The starting design is a 63-residue minibinder against a putative plasmid recombination enzyme from Streptococcus, possibly a single domain of it. All structures and outcomes here are computed, and no affinity measurement backs them.

Target: MSYVVARRAKYKSGQLTAIYNHNERIFKNHSNKEIDVEKSHLNYELTNRDQAQNYHKQIKEHINENRLSTRGVRKDAILCNEWIITSDKTFFNSLDEKQTREFFETAKDYFAEKYGDANIAYARVHLDESTPHMHLGIVPMKNGK

Starting design: MSKLKFKEVTEDGVLEVEDEDGKIKAFYYKKGDKIEIKVPATKEGFKEAAKILLEIADYLESR

Structure prediction before any mutation:
Amino acid sequence: MSYVVARRAKYKSGQLTAIYNHNERIFKNHSNKEIDVEKSHLNYELTNRDQAQNYHKQIKEHINENRLSTRGVRKDAILCNEWIITSDKTFFNSLDEKQTREFFETAKDYFAEKYGDANIAYARVHLDESTPHMHLGIVPMKNGK
Amino acid sequence: MSKLKFKEVTEDGVLEVEDEDGKIKAFYYKKGDKIEIKVPATKEGFKEAAKILLEIADYLESR
């Protein structure tokens, strides 16, 4: 029986460009040897973000536009909580492309309902590794006022 | 979904997550910050998994 698996990573400002370059496959020379560059065109984005925009710039602008506090953002603050959501290979092998997209969209939509749709910075699905997974980036904002 | 109960397993940083009836629904592994959700691979199961995931996230943020 297949289970849902999730992992969380927390990123500060200085990490966001590297995460953007990795998640969006900006460079083809990958340290992760499981990436099959021939399949990277199958990867897709579930948000309406401008996919050419670097995550760092996107998230910084979002925070600056939506801050409710007069205090400055600390330089060591966590600016993005990334969830990596997946399951096992057996589960995904039982799904077609539409069903796979629906799985990841369902997860993204639940996070968007909880944290605010505008605070979902990216929802990038990778199909170019051994098992499908989604990188779901959430800007940690209090009170979505 | 009702309240989940979080039970810390001794010293190794693993939380067992149970529903109000005591059925194990998930494990959280502090090493690697990993969540494993025990639901069947069905459409209904994935909706439940997403809710459990969010409740675990809330629990972790409250600590």

The binder's fourth strand pairs with the target's N-terminal strand, making backbone hydrogen bonds from D33, I35 and I37 to target R8, A6 and V4. Binder D33 also forms a salt bridge with R8. The binder's helix lies across a hydrophobic face that includes target W83, I85, F103, Y110 and F111, and its D58 pairs with target K114. Each design is an edited copy of the best so far, called the template, and is compared with it.

## Design 1

With A57->L, the modelled interaction gets stronger. Alanine at this helix position reaches only target W83, whereas leucine also meets F111 and K114. Binder E61 gains a salt bridge with K114, although L53 and L54 give up some contacts. The larger side chain probably fills spare room beside the aromatic rings. This design becomes the template.

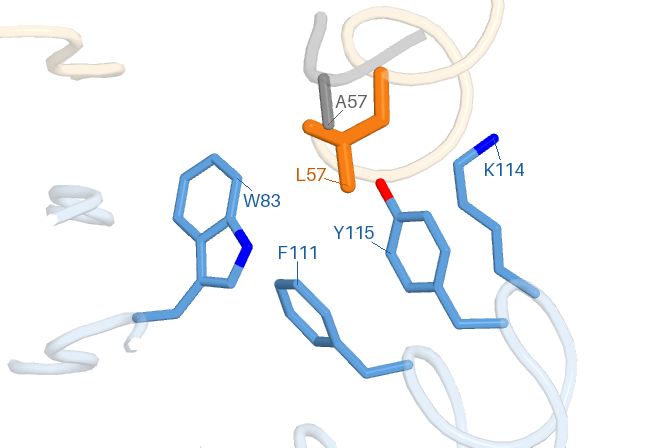
A57->L beside target W83, F111, K114 and Y115, with the old side chain gray, the new one orange and target residues blue. Each close-up shows one of several predicted models, with close polar atoms joined by dashes; only those that persist from model to model count as bonds in the text.

## Design 2

G32->Q + L53->D is inferior by the score. In the helix, leucine lies against target A6 and F111, while aspartate turns to W83 and forms a salt bridge with R8. The binder's strand slips by two residues, and its D33 loses R8. Q32, in a loop, makes no lasting contact. A charge at a hydrophobic position plausibly drives the rearrangement, and the template stays.

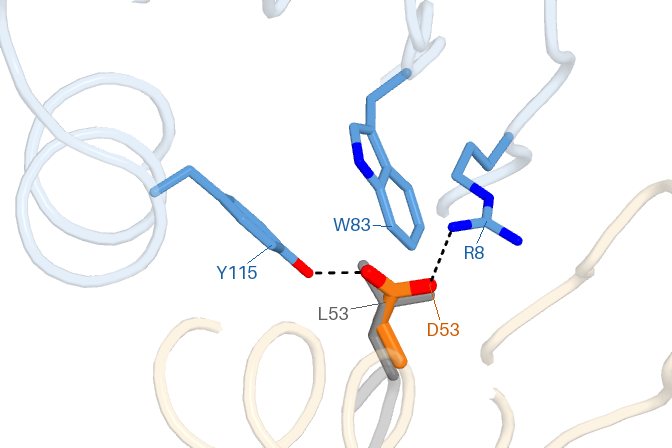
L53->D with target R8, W83 and Y115, the old binder laid onto the new pose.

## Design 3

E36->V + V39->M is expected to help. Both edits lie in the pairing strand. Glutamate only grazes target V4 and V5, whereas valine, which suits a strand, rests against Y3 and V5. Methionine keeps the backbone hydrogen bond to target S2 and adds contact with S2, V4 and F91. Either edit could supply the gain, and both enter the template.

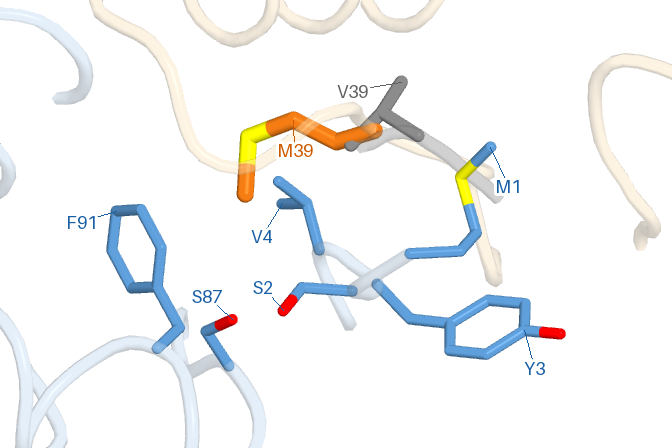
V39->M among target M1, S2, Y3, V4, S87 and F91.

## Design 4

D33->E + L53->W makes the modelled interaction much weaker. Glutamate retains the links to target R8 and adds a salt bridge with K10. Tryptophan reaches target V4, A6 and I85 as well as leucine's partner, F111, while binder M39 loses some contact with S2. These mostly added contacts do not explain the decline, though the bulky ring may strain the fit. Neither edit is kept.

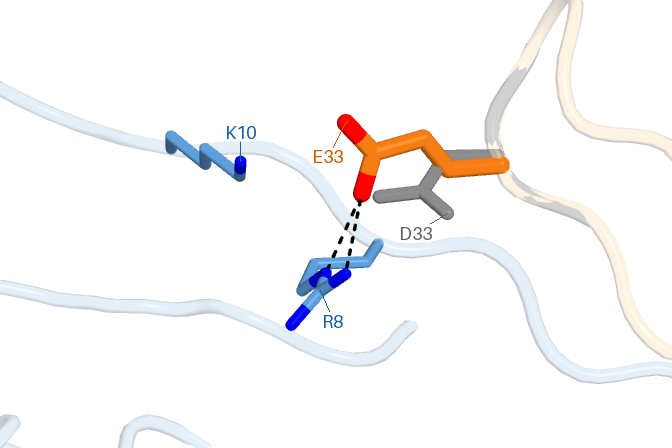
D33->E next to target R8 and K10.

## Design 5

By the score, P40->L + L53->F is far inferior. Leucine in the loop meets target M1 and Y3, where proline only brushes M1. Phenylalanine adds target A6 and W83 to the F111 contact, but the binder moves, and I35 replaces D33 as the backbone partner of target R8. The ring may be too large for the original arrangement, or the loop may need its rigid proline. The template is unchanged.

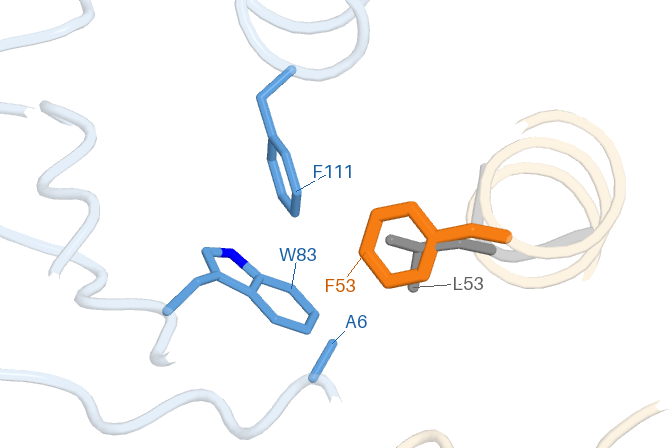
L53->F with target A6, W83 and F111.

## Design 6

F46->A + L57->I is expected to hurt badly. No reliable binding arrangement emerges, so the new contacts are unknown. In the template, F46 covers target V4, F103, T106 and A107, and L57 meets W83, F111, K114 and Y115. Alanine removes a large hydrophobic surface, and isoleucine branches closer to the backbone than leucine, so both ends of the helix may suffer. The pair is dropped.

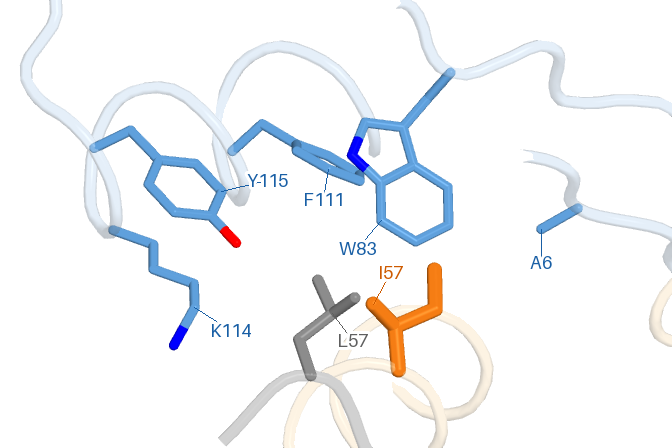
L57->I near target A6, W83, F111, K114 and Y115.

## Design 7

I35->W + A50->Y leaves the modelled interaction about the same. Alanine in the helix touches only target Y110, while tyrosine also reaches V4, F103, T106 and A107 and hydrogen-bonds to the F103 backbone. Tryptophan stays against target W83, but its backbone partner changes from A6 to R8 as the binder shifts and D33 loses its links. Gains at the helix may offset disruption at the strand. The template stands.

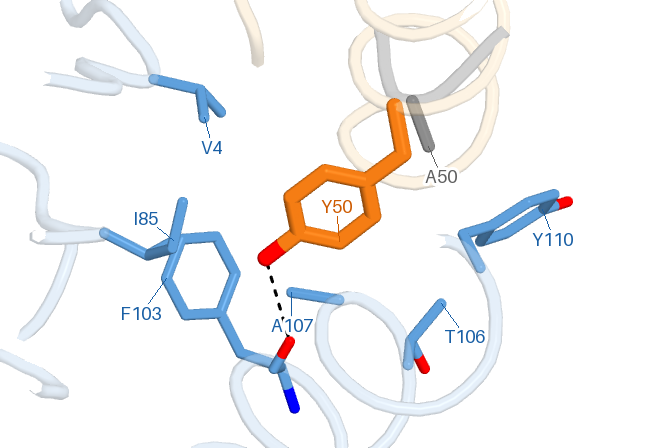
A50->Y among target V4, I85, F103, T106, A107 and Y110.

## Design 8

After K38->T + L57->K, the modelled interaction is far weaker, and the binder cannot be placed with confidence. Threonine shortens a strand side chain that lies along target Y3. Lysine brings a positive charge to leucine's site beside target W83, F111 and the equally positive K114. That mismatch seems the likelier cause, though it is not tested alone. Both edits are discarded.

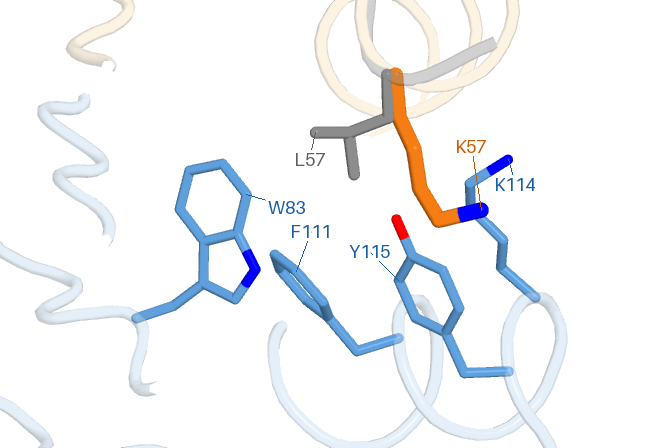
L57->K with target W83, F111, K114 and Y115, the variant laid onto the earlier design's pose.

## Design 9

The pair M39->F + D58->S proves far inferior by the score and yields no dependable model of the complex. Flexible methionine fits against target S2, V4 and F91, where a rigid ring may not. Serine cannot reproduce the salt bridge from binder D58 to target K114. Either change could contribute, and the template keeps both original residues.

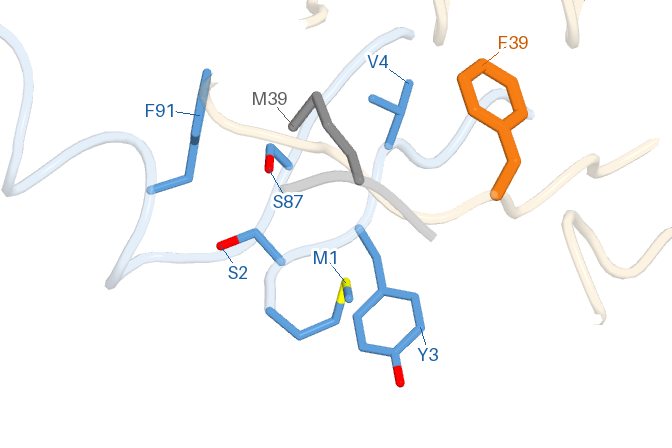
M39->F with target M1, S2, Y3, V4, S87 and F91, the variant laid onto the earlier design's pose.

## Design 10

For G32->E + I37->V, the modelled interaction gets stronger. Like glycine, glutamate only skims target R7 and R8, and valine keeps isoleucine's backbone hydrogen bond to V4. Binder L53 regains contact with target A6. So small a change leaves the gain largely unexplained, although a negative charge near two arginines may be favorable. Both edits are carried forward.

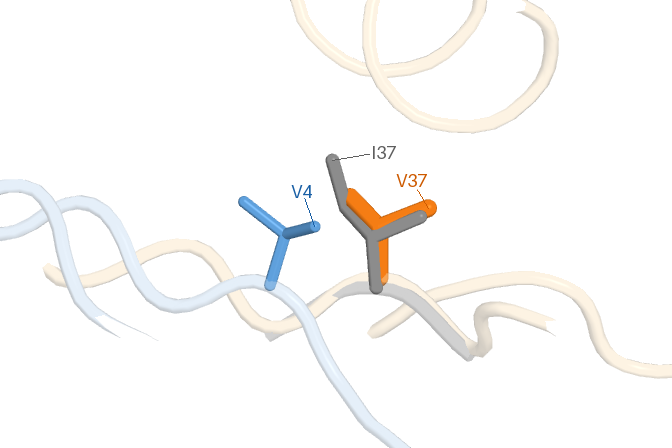
I37->V opposite target V4.

## Design 11

V37->N + D58->S is expected to hurt. Asparagine keeps the backbone hydrogen bond to target V4, but it generally suits a strand less well than valine, and neighboring binder V36 loses target V5. Serine reduces the salt bridge with target K114 to a hydrogen bond. Both designs containing S58 decline, which suggests a role for the charge without proving it. The template remains.

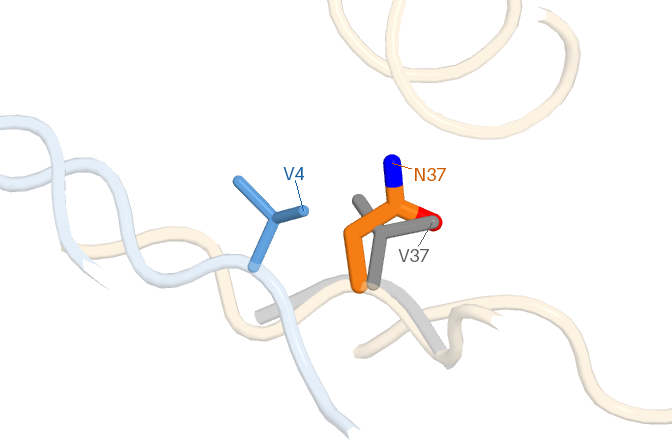
V37->N opposite target V4.

## Design 12

The modelled interaction becomes much weaker with M39->E + L53->Y, and no trustworthy placement is found. In the template, M39 contacts target S2, Y3, V4 and F91, while L53 contacts A6 and F111. Glutamate puts a charge at the first, largely nonpolar site, and tyrosine puts a bulky ring and hydroxyl at the second. Either could disrupt the fit, and neither is adopted.

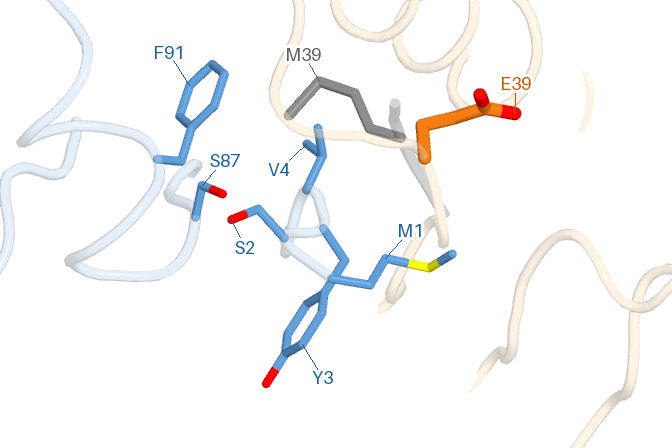
M39->E among target M1, S2, Y3, V4, S87 and F91.

## Design 13

F46->Y is about level with the template by the score. Phenylalanine contacts target V4, F103, T106 and A107, whereas tyrosine keeps F103 and trades the others for F91. This helix position apparently accepts either ring, with no evident benefit from the hydroxyl. Phenylalanine stays.

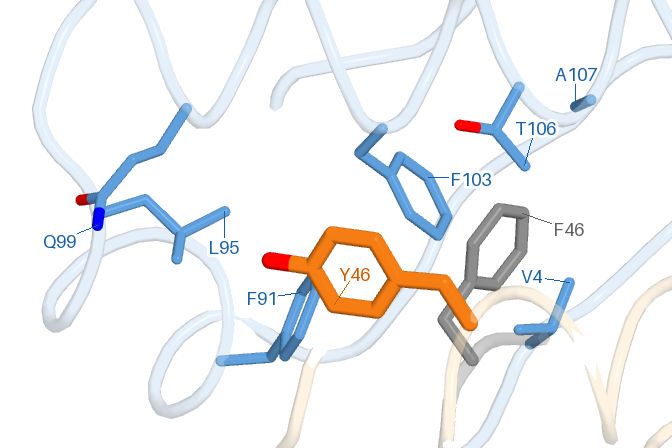
F46->Y with target V4, F91, L95, Q99, F103, T106 and A107.

## Design 14

K34->M + A50->F is superior by the score. Methionine keeps lysine's contacts with target V5 and R7 while removing a positive charge beside that arginine. Phenylalanine extends from alanine's sole partner, target Y110, to V4, F103, T106 and A107, as binder F46 yields V4 and A107. Tyrosine reaches the same residues in design 7, so this site appears to have room for a ring, though the two edits here share the credit. This design is the new template.

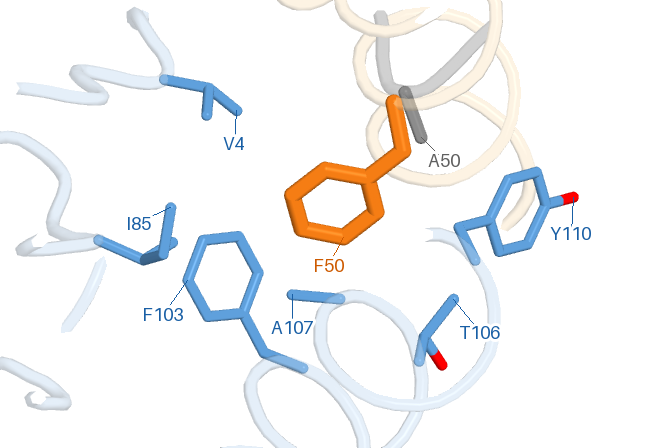
A50->F among target V4, I85, F103, T106, A107 and Y110.

## Design 15

K43->M + L54->M strengthens the modelled interaction. Lysine near the start of the helix has no stable partner, whereas methionine lies against target Q99 and E102. M54 retains leucine's contacts with target Y110 and K114 and adds F111. Binder K47 also gains a salt bridge with E102, and A41 and F46 meet target F91. The broader coverage probably accounts for the gain, and both edits join the template.

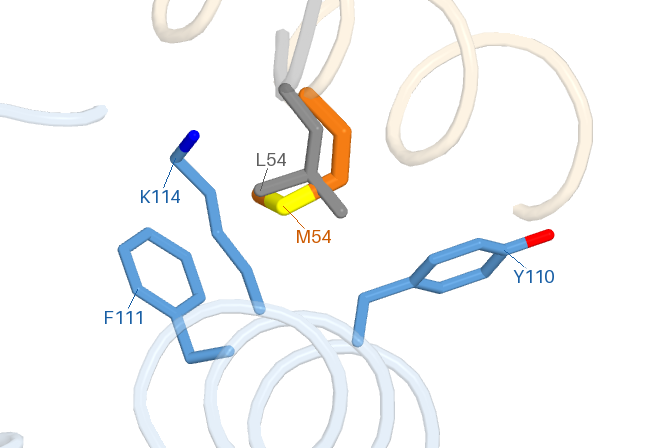
L54->M beside target Y110, F111 and K114.

## Design 16

P40->S + A41->G is expected neither to help nor to hurt. In the loop before the helix, serine loses proline's faint contact with target M1, and glycine only grazes F91, which alanine rests against. Binder E32 gains a backbone-mediated hydrogen bond with target R7. These loop side chains seem to contribute little, and the template is retained.

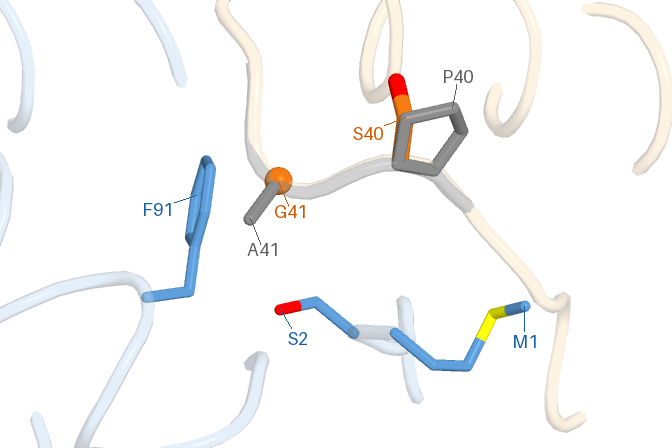
P40->S + A41->G near target M1, S2 and F91.

## The final design and the target's preferences

The best overall is design 15, which is far superior to the start by the score and has a confidently predicted interface. It carries G32->E + K34->M + E36->V + I37->V + V39->M + K43->M + A50->F + L54->M + A57->L.

Final design: MSKLKFKEVTEDGVLEVEDEDGKIKAFYYKKEDMIVVKMPATMEGFKEAFKILMEILDYLESR

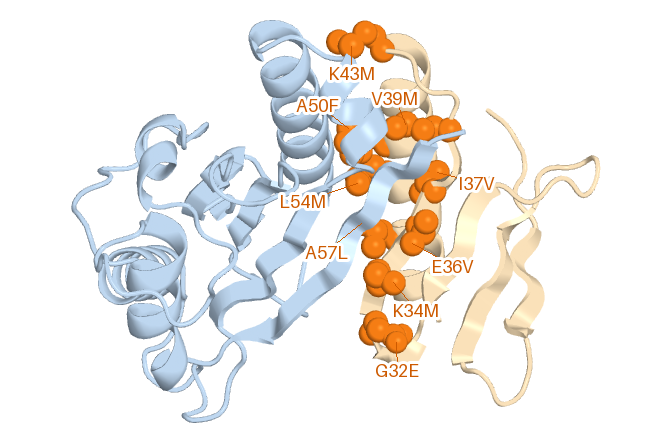
The whole final complex, with the target pale blue, the binder pale orange and the side chains that differ from the start as orange spheres.

The predictions favor a binder strand that pairs in register with target S2, V4, A6 and R8 through positions 39, 37, 35 and 33. The preferred strand has aspartate at 33 facing R8, isoleucine at 35 against W83, valines at 36 and 37, and methionines at 34 and 39, the latter reaching F91.

Along the binder's helix, they favor aromatic rings at 46 and 50 over target F103 and T106, and aliphatic side chains at 53, 54 and 57 around F111. Leucine in place of alanine at 57 is the only gain traced to a single edit. At the margins, binder M43 and K47 meet target E102, while D58 and E61 complement K114.

The predictions disfavor designs with a charge or ring at 39 or 53, alanine at 46, isoleucine or lysine at 57, asparagine at 37, or serine at 58, though each is tested only alongside another edit. Overall, they favor hydrophobic side chains sized to their sites and complementary charges at the edges, with the strand pairing left intact.